# Reading a minibinder interface with an AraC-family regulator

The target is an AraC-family transcriptional regulator from Sphingobacteriaceae, or possibly a single domain of it. Its binding site is mostly helical, with several loop residues, and mixes nonpolar side chains with polar and charged ones.

Target sequence: MLKAAKILEEQMTQKFPGVNALATSVQVSPSKLKRDFKKEHGLTPLEYFRTRQIIYITGMLNGRQKTIKELAMMLGFKKISAFSVWYRKISGTDII

Starting minibinder, 88 residues: PSREERAAEELKVVARLTGESPEEIRKVVMEVYEAYKKGDVERLFEIHRELLRKYKNLPSEDLLRVLKFFAGHAYVLGEILRREAAAQ

Here is the predicted structure of the unmutated complex.
Amino acid sequence: MLKAAKILEEQMTQKFPGVNALATSVQVSPSKLKRDFKKEHGLTPLEYFRTRQIIYITGMLNGRQKTIKELAMMLGFKKISAFSVWYRKISGTDII
Amino acid sequence: PSREERAAEELKVVARLTGESPEEIRKVVMEVYEAYKKGDVERLFEIHRELLRKYKNLPSEDLLRVLKFFAGHAYVLGEILRREAAAQ
């Protein structure tokens, strides 16, 4: 499960790869991945991925490493407003 | 409610879920806040992994709520705590 977590960490600026694709990458069944990943990390692969995305975005913004526009574009959002709504949904707080 | 009000209410929830005192939670908040101010994402990920290990026996939904608090709300709360400390 360390390998699966590393893949999610490396892809945190992209879309969630999906449980099936992740399971293939680490050569286990999707059922085994979900079960073993949660046992090792306490979260599902998607939950783990989302928390790392929140951390990255919050850190880059508040550390003044990237603007809201840069982060939105990097994550594939065409509008800052759509990015802001999404961030609120996954984090429970407002980005600004 | 404001960002500040939501963060303060979420601290109360996290204290109930973890059994930690508010003071213990604020200590971790300040560690997270300082790392956010620097943009030190690697330090943030290390803190996140430590929290996962510490609380992995919580129900999954509670663990996720705790982690989202430190990932999202903690910056806002850290600003409040910094301002309060400076006012003393």
């Amino acid at each position: 499960m360390l390998k699966a977590a590393k893949i999610l960490e490396e892809q945190m600026t992209q879309k969630f790869p999906g449980v099936n694709a992740l399971a293939t990458s680490v050569q286990v069944s999707p059922s085994k991945l979900k079960r073993d990943f949660k046992k090792e990390h306490g979260l599902t692969p998607l939950e783990y991925f989302r928390t790392r995305q929140i951390i990255y975005i919050t850190g880059m913004l508040n550390g003044r490493q990237k603007t809201i526009k840069e982060l939105a574009m990097m994550l594939g959002f065409k509008k800052i407003s759509a990015f802001s709504v999404w961030y609120r949904k996954i984090s429970g707080t407002d980005i600004i | 409610p404001s960002r500040e009000e939501r963060a303060a209410e979420e601290l109360k929830v996290v204290a109930r879920l973890t059994g930690e005192s508010p003071e213990e939670i604020r200590k971790v908040v300040m560690e997270v806040y300082e790392a956010y101010k620097k943009g030190d994402v690697e330090r943030l990920f290390e803190i996140h992994r430590e929290l996962l290990r510490k609380y992995k026996n919580l129900p999954s939904e509670d663990l996720l709520r705790v982690l989202k608090f430190f990932a999202g709300h903690a910056y806002v709360l850290g600003e409040i705590l910094r301002r309060e400390a400076a006012a003393q």

Every structure and outcome here comes from computation, and none has been checked by experiment. In this ranked series of variants, each step mutates the binder and is compared with the current lead, the best design so far.

## Step 1: Phe45Leu/Asn57Gly

What is the expected binding outcome of Phe45Leu/Asn57Gly?

Prediction: Probably improved binding, and both mutations carry forward.

In the binder's third helix, Leu45 rests against target Met12, Arg52 and Ile55, just as phenylalanine does. Loop position 57 has no lasting target contact either way. Leucine may fit the patch more comfortably, or glycine may relax the loop; this pair cannot tell us which.

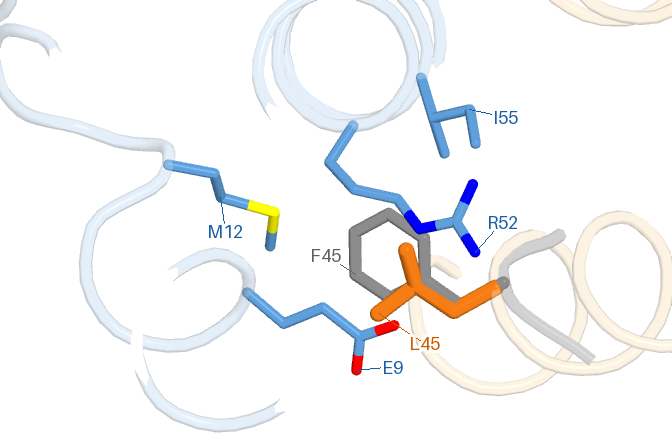
Phe45Leu, with the old side chain gray, the new one orange, and target Glu9, Met12, Arg52 and Ile55 blue. Here and below, any dashes link polar atoms that lie close in one sampled model; only those that persist from model to model count as bonds in the text.

## Step 2: His73Asn

Does the His73Asn variant enhance binding to the target?

Prediction: Yes, it enhances modelled binding and becomes the current lead.

Histidine, in the binder's fourth helix, leans on target Thr93, whereas asparagine only grazes Gly92 and Thr93. That lighter contact does not explain the gain, although a new hydrogen bond from the backbone of binder Ala71 to target Thr58 may contribute.

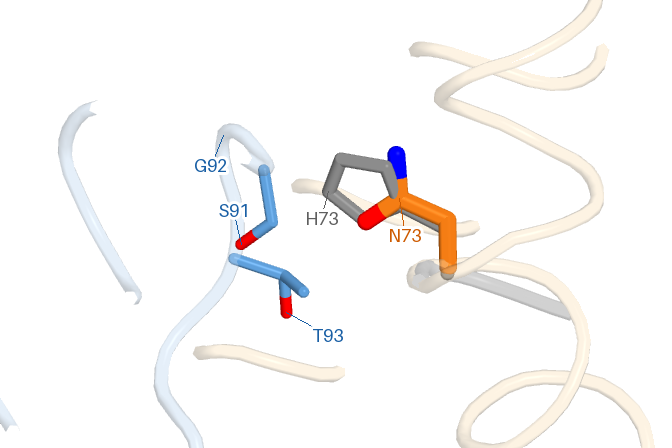
His73Asn beside target Ser91, Gly92 and Thr93.

## Step 3: Arg3His

Does Arg3His strengthen or weaken the complex?

Prediction: It weakens the computed complex, so Arg3 stays.

From the binder's first helix, arginine lies against target Asp94 and Ile96 and hydrogen-bonds to the backbone of Asp94 and Ile95. Histidine keeps only the Ile96 contact, probably because it lacks arginine's reach and its spread of hydrogen-bond donors.

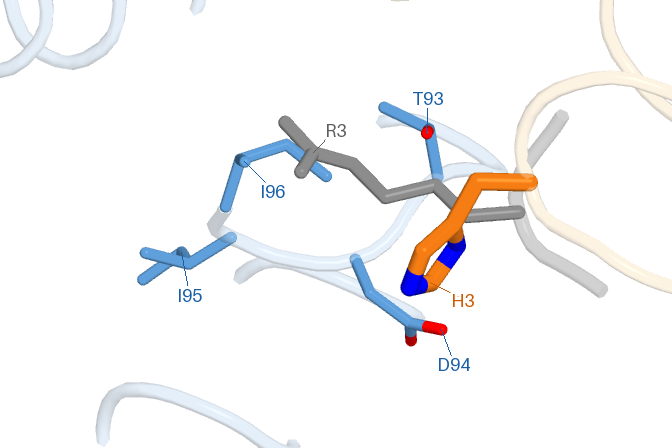
Arg3His with target Thr93, Asp94, Ile95 and Ile96.

## Step 4: Leu45Phe/Arg49Val

What does Leu45Phe/Arg49Val do to the interaction?

Prediction: It should loosen the interaction greatly, and neither mutation is kept.

Phe45 meets the same target residues as leucine. One turn along, Val49 gives up arginine's salt bridge to target Glu9 and scarcely reaches Arg52. Binder Tyr36 also loses target Ile55, and binder Val41 loses target Tyr56 and Met60, suggesting a wider disturbance that we cannot assign to either mutation.

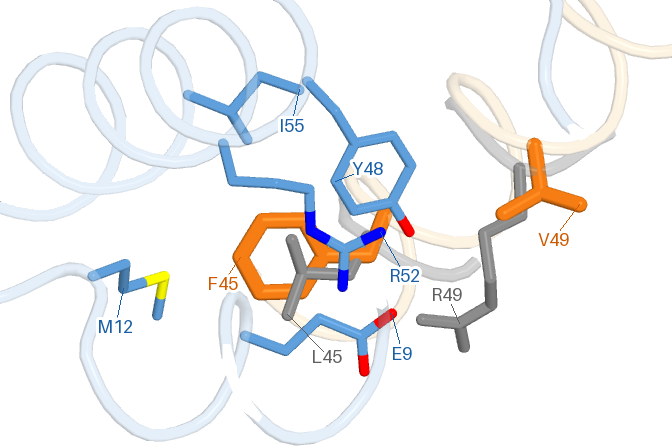
Leu45Phe/Arg49Val with target Glu9, Met12, Tyr48, Arg52 and Ile55.

## Step 5: His48Phe/Leu64Glu

Can you tell whether His48Phe/Leu64Glu damages the interface?

Prediction: Yes, binding is expected to suffer badly, and the current lead stands.

Beforehand, binder His48 in the third helix touches target Ile55, and binder Leu64 in the fourth touches target Leu43 and Glu47. The variant cannot be placed reliably, so its contacts are unknown. Glutamate might be unwelcome beside a nonpolar residue and another acid, but that is conjecture.

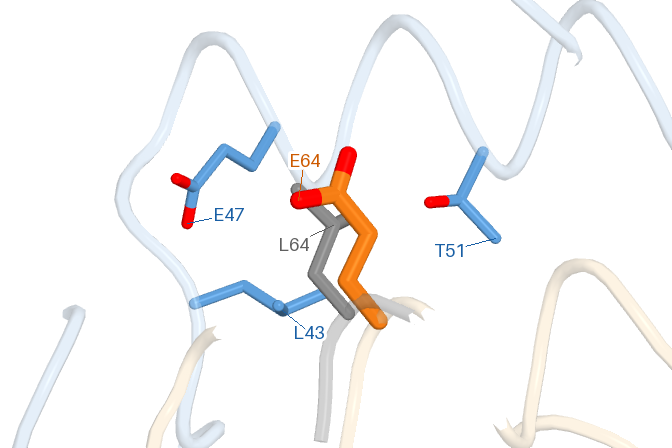
Leu64Glu with target Leu43, Glu47 and Thr51.

## Step 6: Leu63Met/Asn73Glu

Can we make Leu63Met/Asn73Glu without losing binding?

Prediction: No, predicted binding drops sharply, so we keep neither.

In the binder's fourth helix, Leu63 covers target Gly42 and Leu43, while methionine retains only Leu43. Glu73 turns a faint contact into a hydrogen bond with target Thr93, yet binder Arg3, Tyr36 and Leu52 all lose contacts. A new hydrogen bond need not mean a better interface.

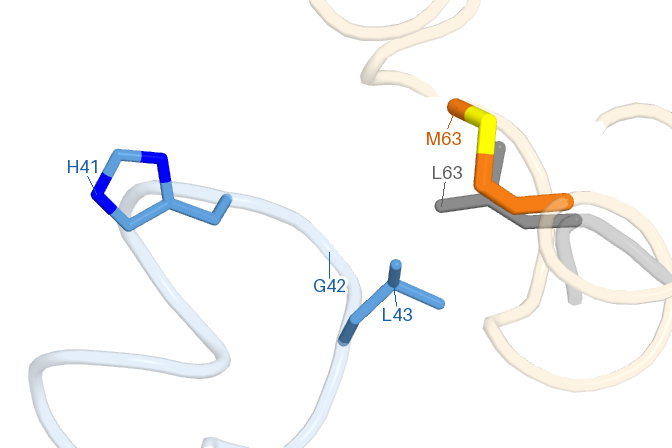
Leu63Met beside target His41, Gly42 and Leu43.

## Step 7: Arg3Met/Lys38Ala

What binding outcome should we expect from Arg3Met/Lys38Ala?

Prediction: Probably diminished binding, leaving the current lead in place.

Met3 preserves contact with target Asp94 and Ile96 but cannot donate arginine's hydrogen bonds. Position 38, in the binder's second helix, only skims target Gly63 and Gln65 with either residue. Losing arginine seems the likelier cause, given step 3, though it is not isolated here.

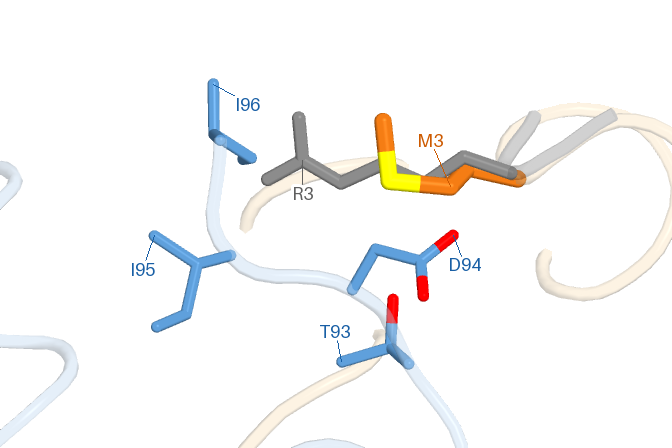
Arg3Met with target Thr93, Asp94, Ile95 and Ile96.

## Step 8: Leu52Phe/Lys68Arg

Does Leu52Phe/Lys68Arg enhance binding?

Prediction: No, it reduces modelled binding and is set aside.

In the binder's third helix, Phe52 trades leucine's contact with target His41 for Leu43, Tyr48 and Arg52. In the fourth, Arg68 keeps lysine's hydrogen bond to the target Ile90 backbone but no longer nestles against that residue. Hydrogen bonds from binder Lys56 and Ala71 disappear, so the extra bulk may unsettle neighbouring contacts.

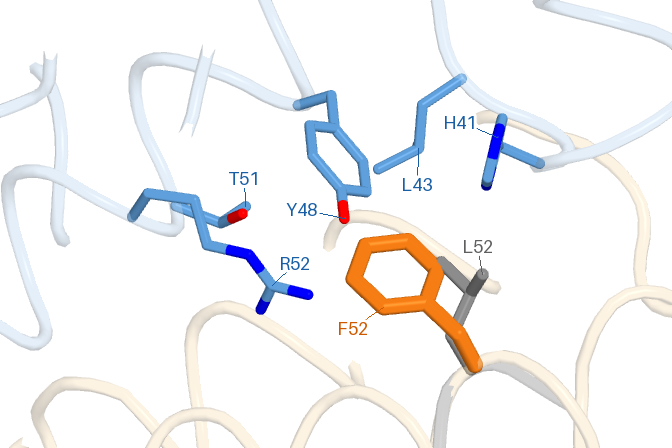
Leu52Phe among target His41, Leu43, Tyr48 and Arg52.

## Step 9: Arg3Ile

Does Arg3Ile make the complex stronger or weaker?

Prediction: Weaker, as computed, so arginine remains.

Ile3 still touches target Asp94 but loses Ile96 and the hydrogen bonds to the target backbone. Together with histidine and methionine, it suggests that this end of the target prefers a long, positively charged side chain.

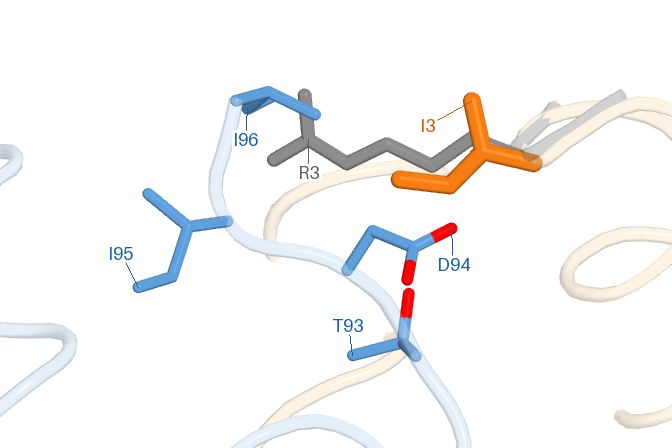
Arg3Ile with target Thr93, Asp94, Ile95 and Ile96.

## Step 10: Leu44Ala

What happens to the interaction with Leu44Ala?

Prediction: It should tighten, and Ala44 joins the current lead.

Leucine, in the binder's third helix, presses against target Ile55, which alanine hardly reaches. Binder Val41 gains target Gly59, while binder Ala71 loses its hydrogen bond to target Thr58. Trimming the side chain perhaps lets this end of the helix settle closer.

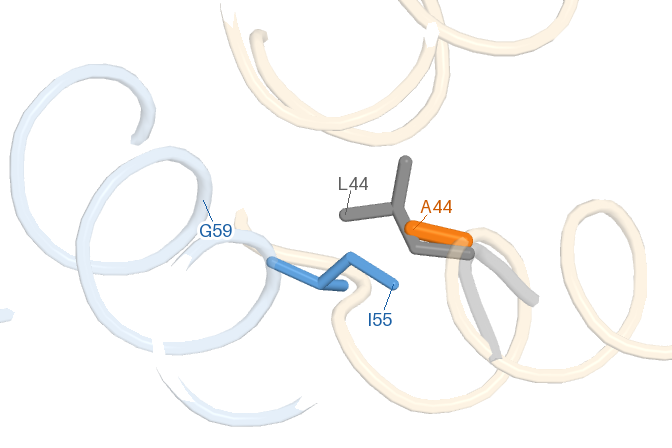
Leu44Ala beside target Ile55 and Gly59.

## Step 11: Leu63Gln/Asn73Gly

Would you say Leu63Gln/Asn73Gly damages the interface?

Prediction: Yes, binding is expected to suffer, and the pair is dropped.

Gln63 retains leucine's contacts with target Gly42 and Leu43 and adds a hydrogen bond to the His41 backbone. Gly73, like asparagine, only brushes target Thr93. Binder Arg3, however, loses its hydrogen bonds and its contact with target Ile96. Those losses, glutamine's polarity or glycine's flexibility within a helix could each matter.

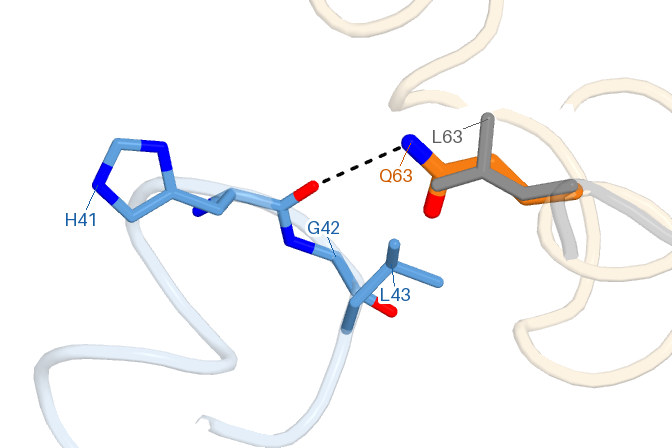
Leu63Gln beside target His41, Gly42 and Leu43.

## Step 12: Leu52Gly/Asn73His

Can we adopt Leu52Gly/Asn73His without sacrificing binding?

Prediction: Yes, binding is expected to improve, and both mutations carry forward.

Gly52 gives up leucine's contacts with target His41 and Tyr48, while His73 restores firmer contact with target Thr93. Binder Lys56 gains contact with target Glu40, and binder Ala71 and Tyr75 engage target Thr58, although Arg3 and Leu67 of the binder lose contacts. Less bulk at position 52 may let the binder reseat, since histidine ranks below asparagine in step 2, but neither mutation is tested alone here.

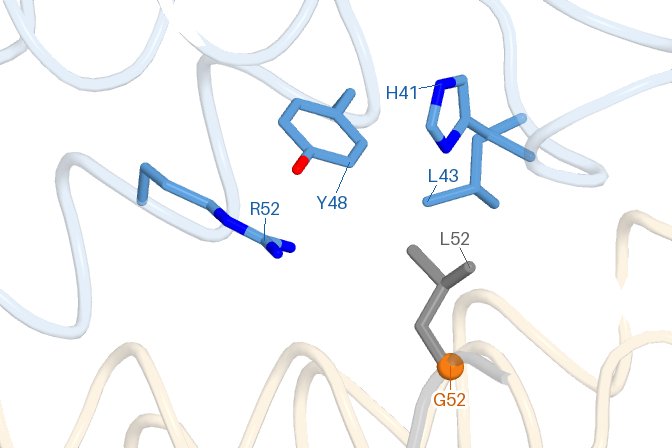
Leu52Gly among target His41, Leu43, Tyr48 and Arg52.

## Step 13: Leu45Tyr/Leu63Arg

What outcome do you expect for Leu45Tyr/Leu63Arg?

Prediction: Probably diminished binding, so both leucines stay.

Tyr45 exchanges target Met12 for Glu9, keeps Arg52 and Ile55, and hydrogen-bonds to the Arg52 backbone. Arg63 bonds to the target Gly42 backbone but loses Leu43 and brings its positive charge near target Lys38. Both trade nonpolar contact for polar interactions, and repulsion may add to the cost.

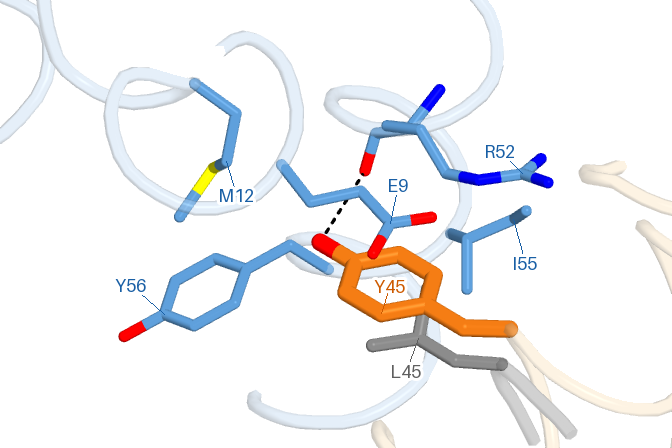
Leu45Tyr with target Glu9, Met12, Arg52 and Ile55.

## Step 14: Leu45Tyr

Does Leu45Tyr alone enhance binding?

Prediction: No, it reduces computed binding, and Leu45 is retained.

Tyrosine makes the same exchange as in step 13, and binder Lys56 loses its hold on target Glu40. With the mutation isolated, and both phenylalanine comparisons pointing the same way, we can infer that this patch prefers an aliphatic side chain to an aromatic ring.

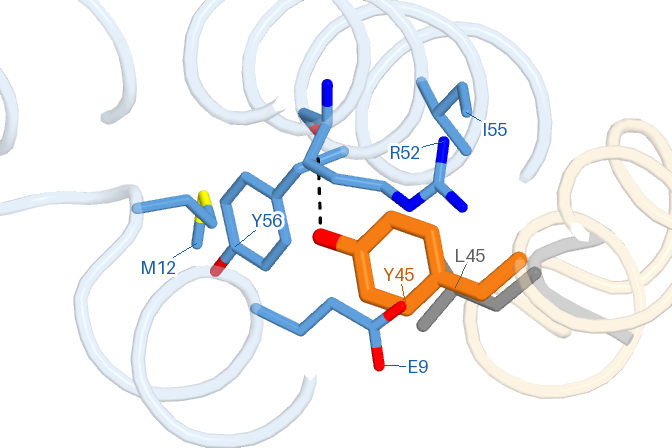
Leu45Tyr among target Glu9, Met12, Arg52, Ile55 and Tyr56.

## Step 15: His48Leu/Arg49Tyr

Does His48Leu/Arg49Tyr strengthen or weaken the complex?

Prediction: Neither to any clear degree, so the current lead stands.

Leu48 adds target Thr51 and Arg52 to histidine's Ile55 contact. Tyr49 forfeits the salt bridge to target Glu9 for glancing contacts with Leu2, His41, Tyr48 and Arg52. A gain may offset a loss, or both changes may matter little.

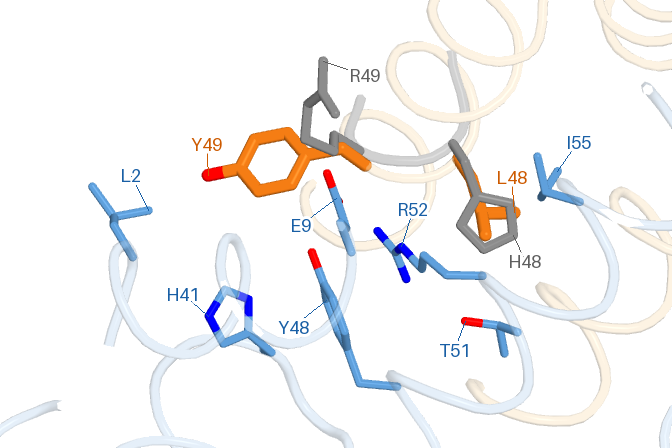
His48Leu/Arg49Tyr with target Glu9, Tyr48, Thr51, Arg52 and Ile55.

## Step 16: Arg6Asn/Gly39Ser

What does Arg6Asn/Gly39Ser do to the interaction?

Prediction: Nothing notable; the modelled interaction holds, and the pair is not adopted.

In the binder's first helix, Asn6 sheds both arginine's salt bridge to target Asp94 and its proximity to the like charge of target Arg88. In a binder loop where glycine makes little contact, Ser39 hydrogen-bonds to the target Gly59 backbone and rests against Gln65. These effects may roughly cancel.

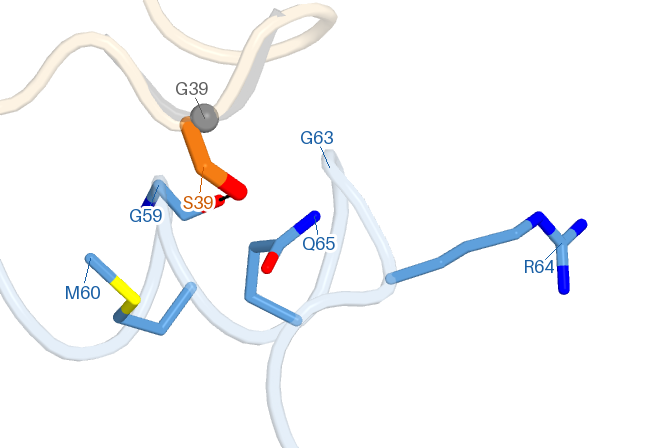
Gly39Ser beside target Gly59, Gly63 and Gln65.

## What does this target want?

The best design overall is the one from step 12: PSREERAAEELKVVARLTGESPEEIRKVVMEVYEAYKKGDVERALEIHRELGRKYKGLPSEDLLRVLKFFAGHAYVLGEILRREAAAQ

It carries Leu44Ala/Phe45Leu/Leu52Gly/Asn57Gly, with position 73 back at histidine. It ranks far above the start, and its interface is predicted with confidence.

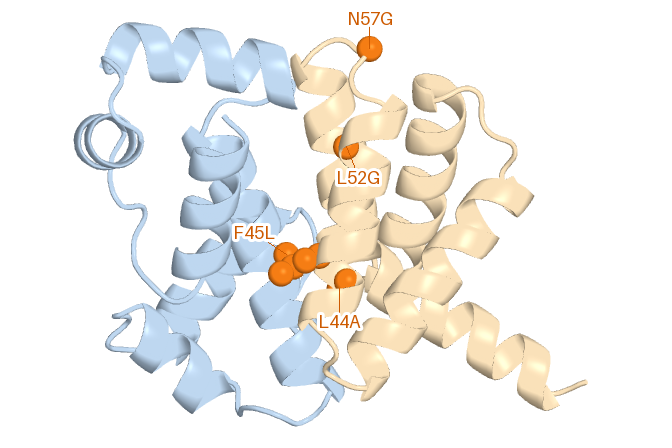
The final complex, with the target pale blue, the binder pale orange, and side chains that differ from the start as orange spheres.

The predictions favor a largely nonpolar centre, where binder Tyr36, Val41, Leu45, His48 and Ala71 cover the target helix around Ile55. Beside it, binder Leu63 and Leu64 cover target Leu43. Long, positive side chains hold the edges, with binder Arg3 at target Asp94 and Ile96, binder Lys56 at target Glu40, and binder Lys68 at target Ile90. Several of these positions are never varied, so their roles rest on modelled contacts alone.

The clearest preferences are arginine at binder position 3, leucine at 45 and a small residue at 44. Glycine at 52 and 57 is supported only by paired mutations, and the salt bridges from binder Arg6 and Arg49 appear expendable in some combinations. The predictions argue against an aromatic ring at 45 and, less certainly, against added bulk at 52 or replacing the leucines at 63 and 64, even when the replacement offers a new hydrogen bond.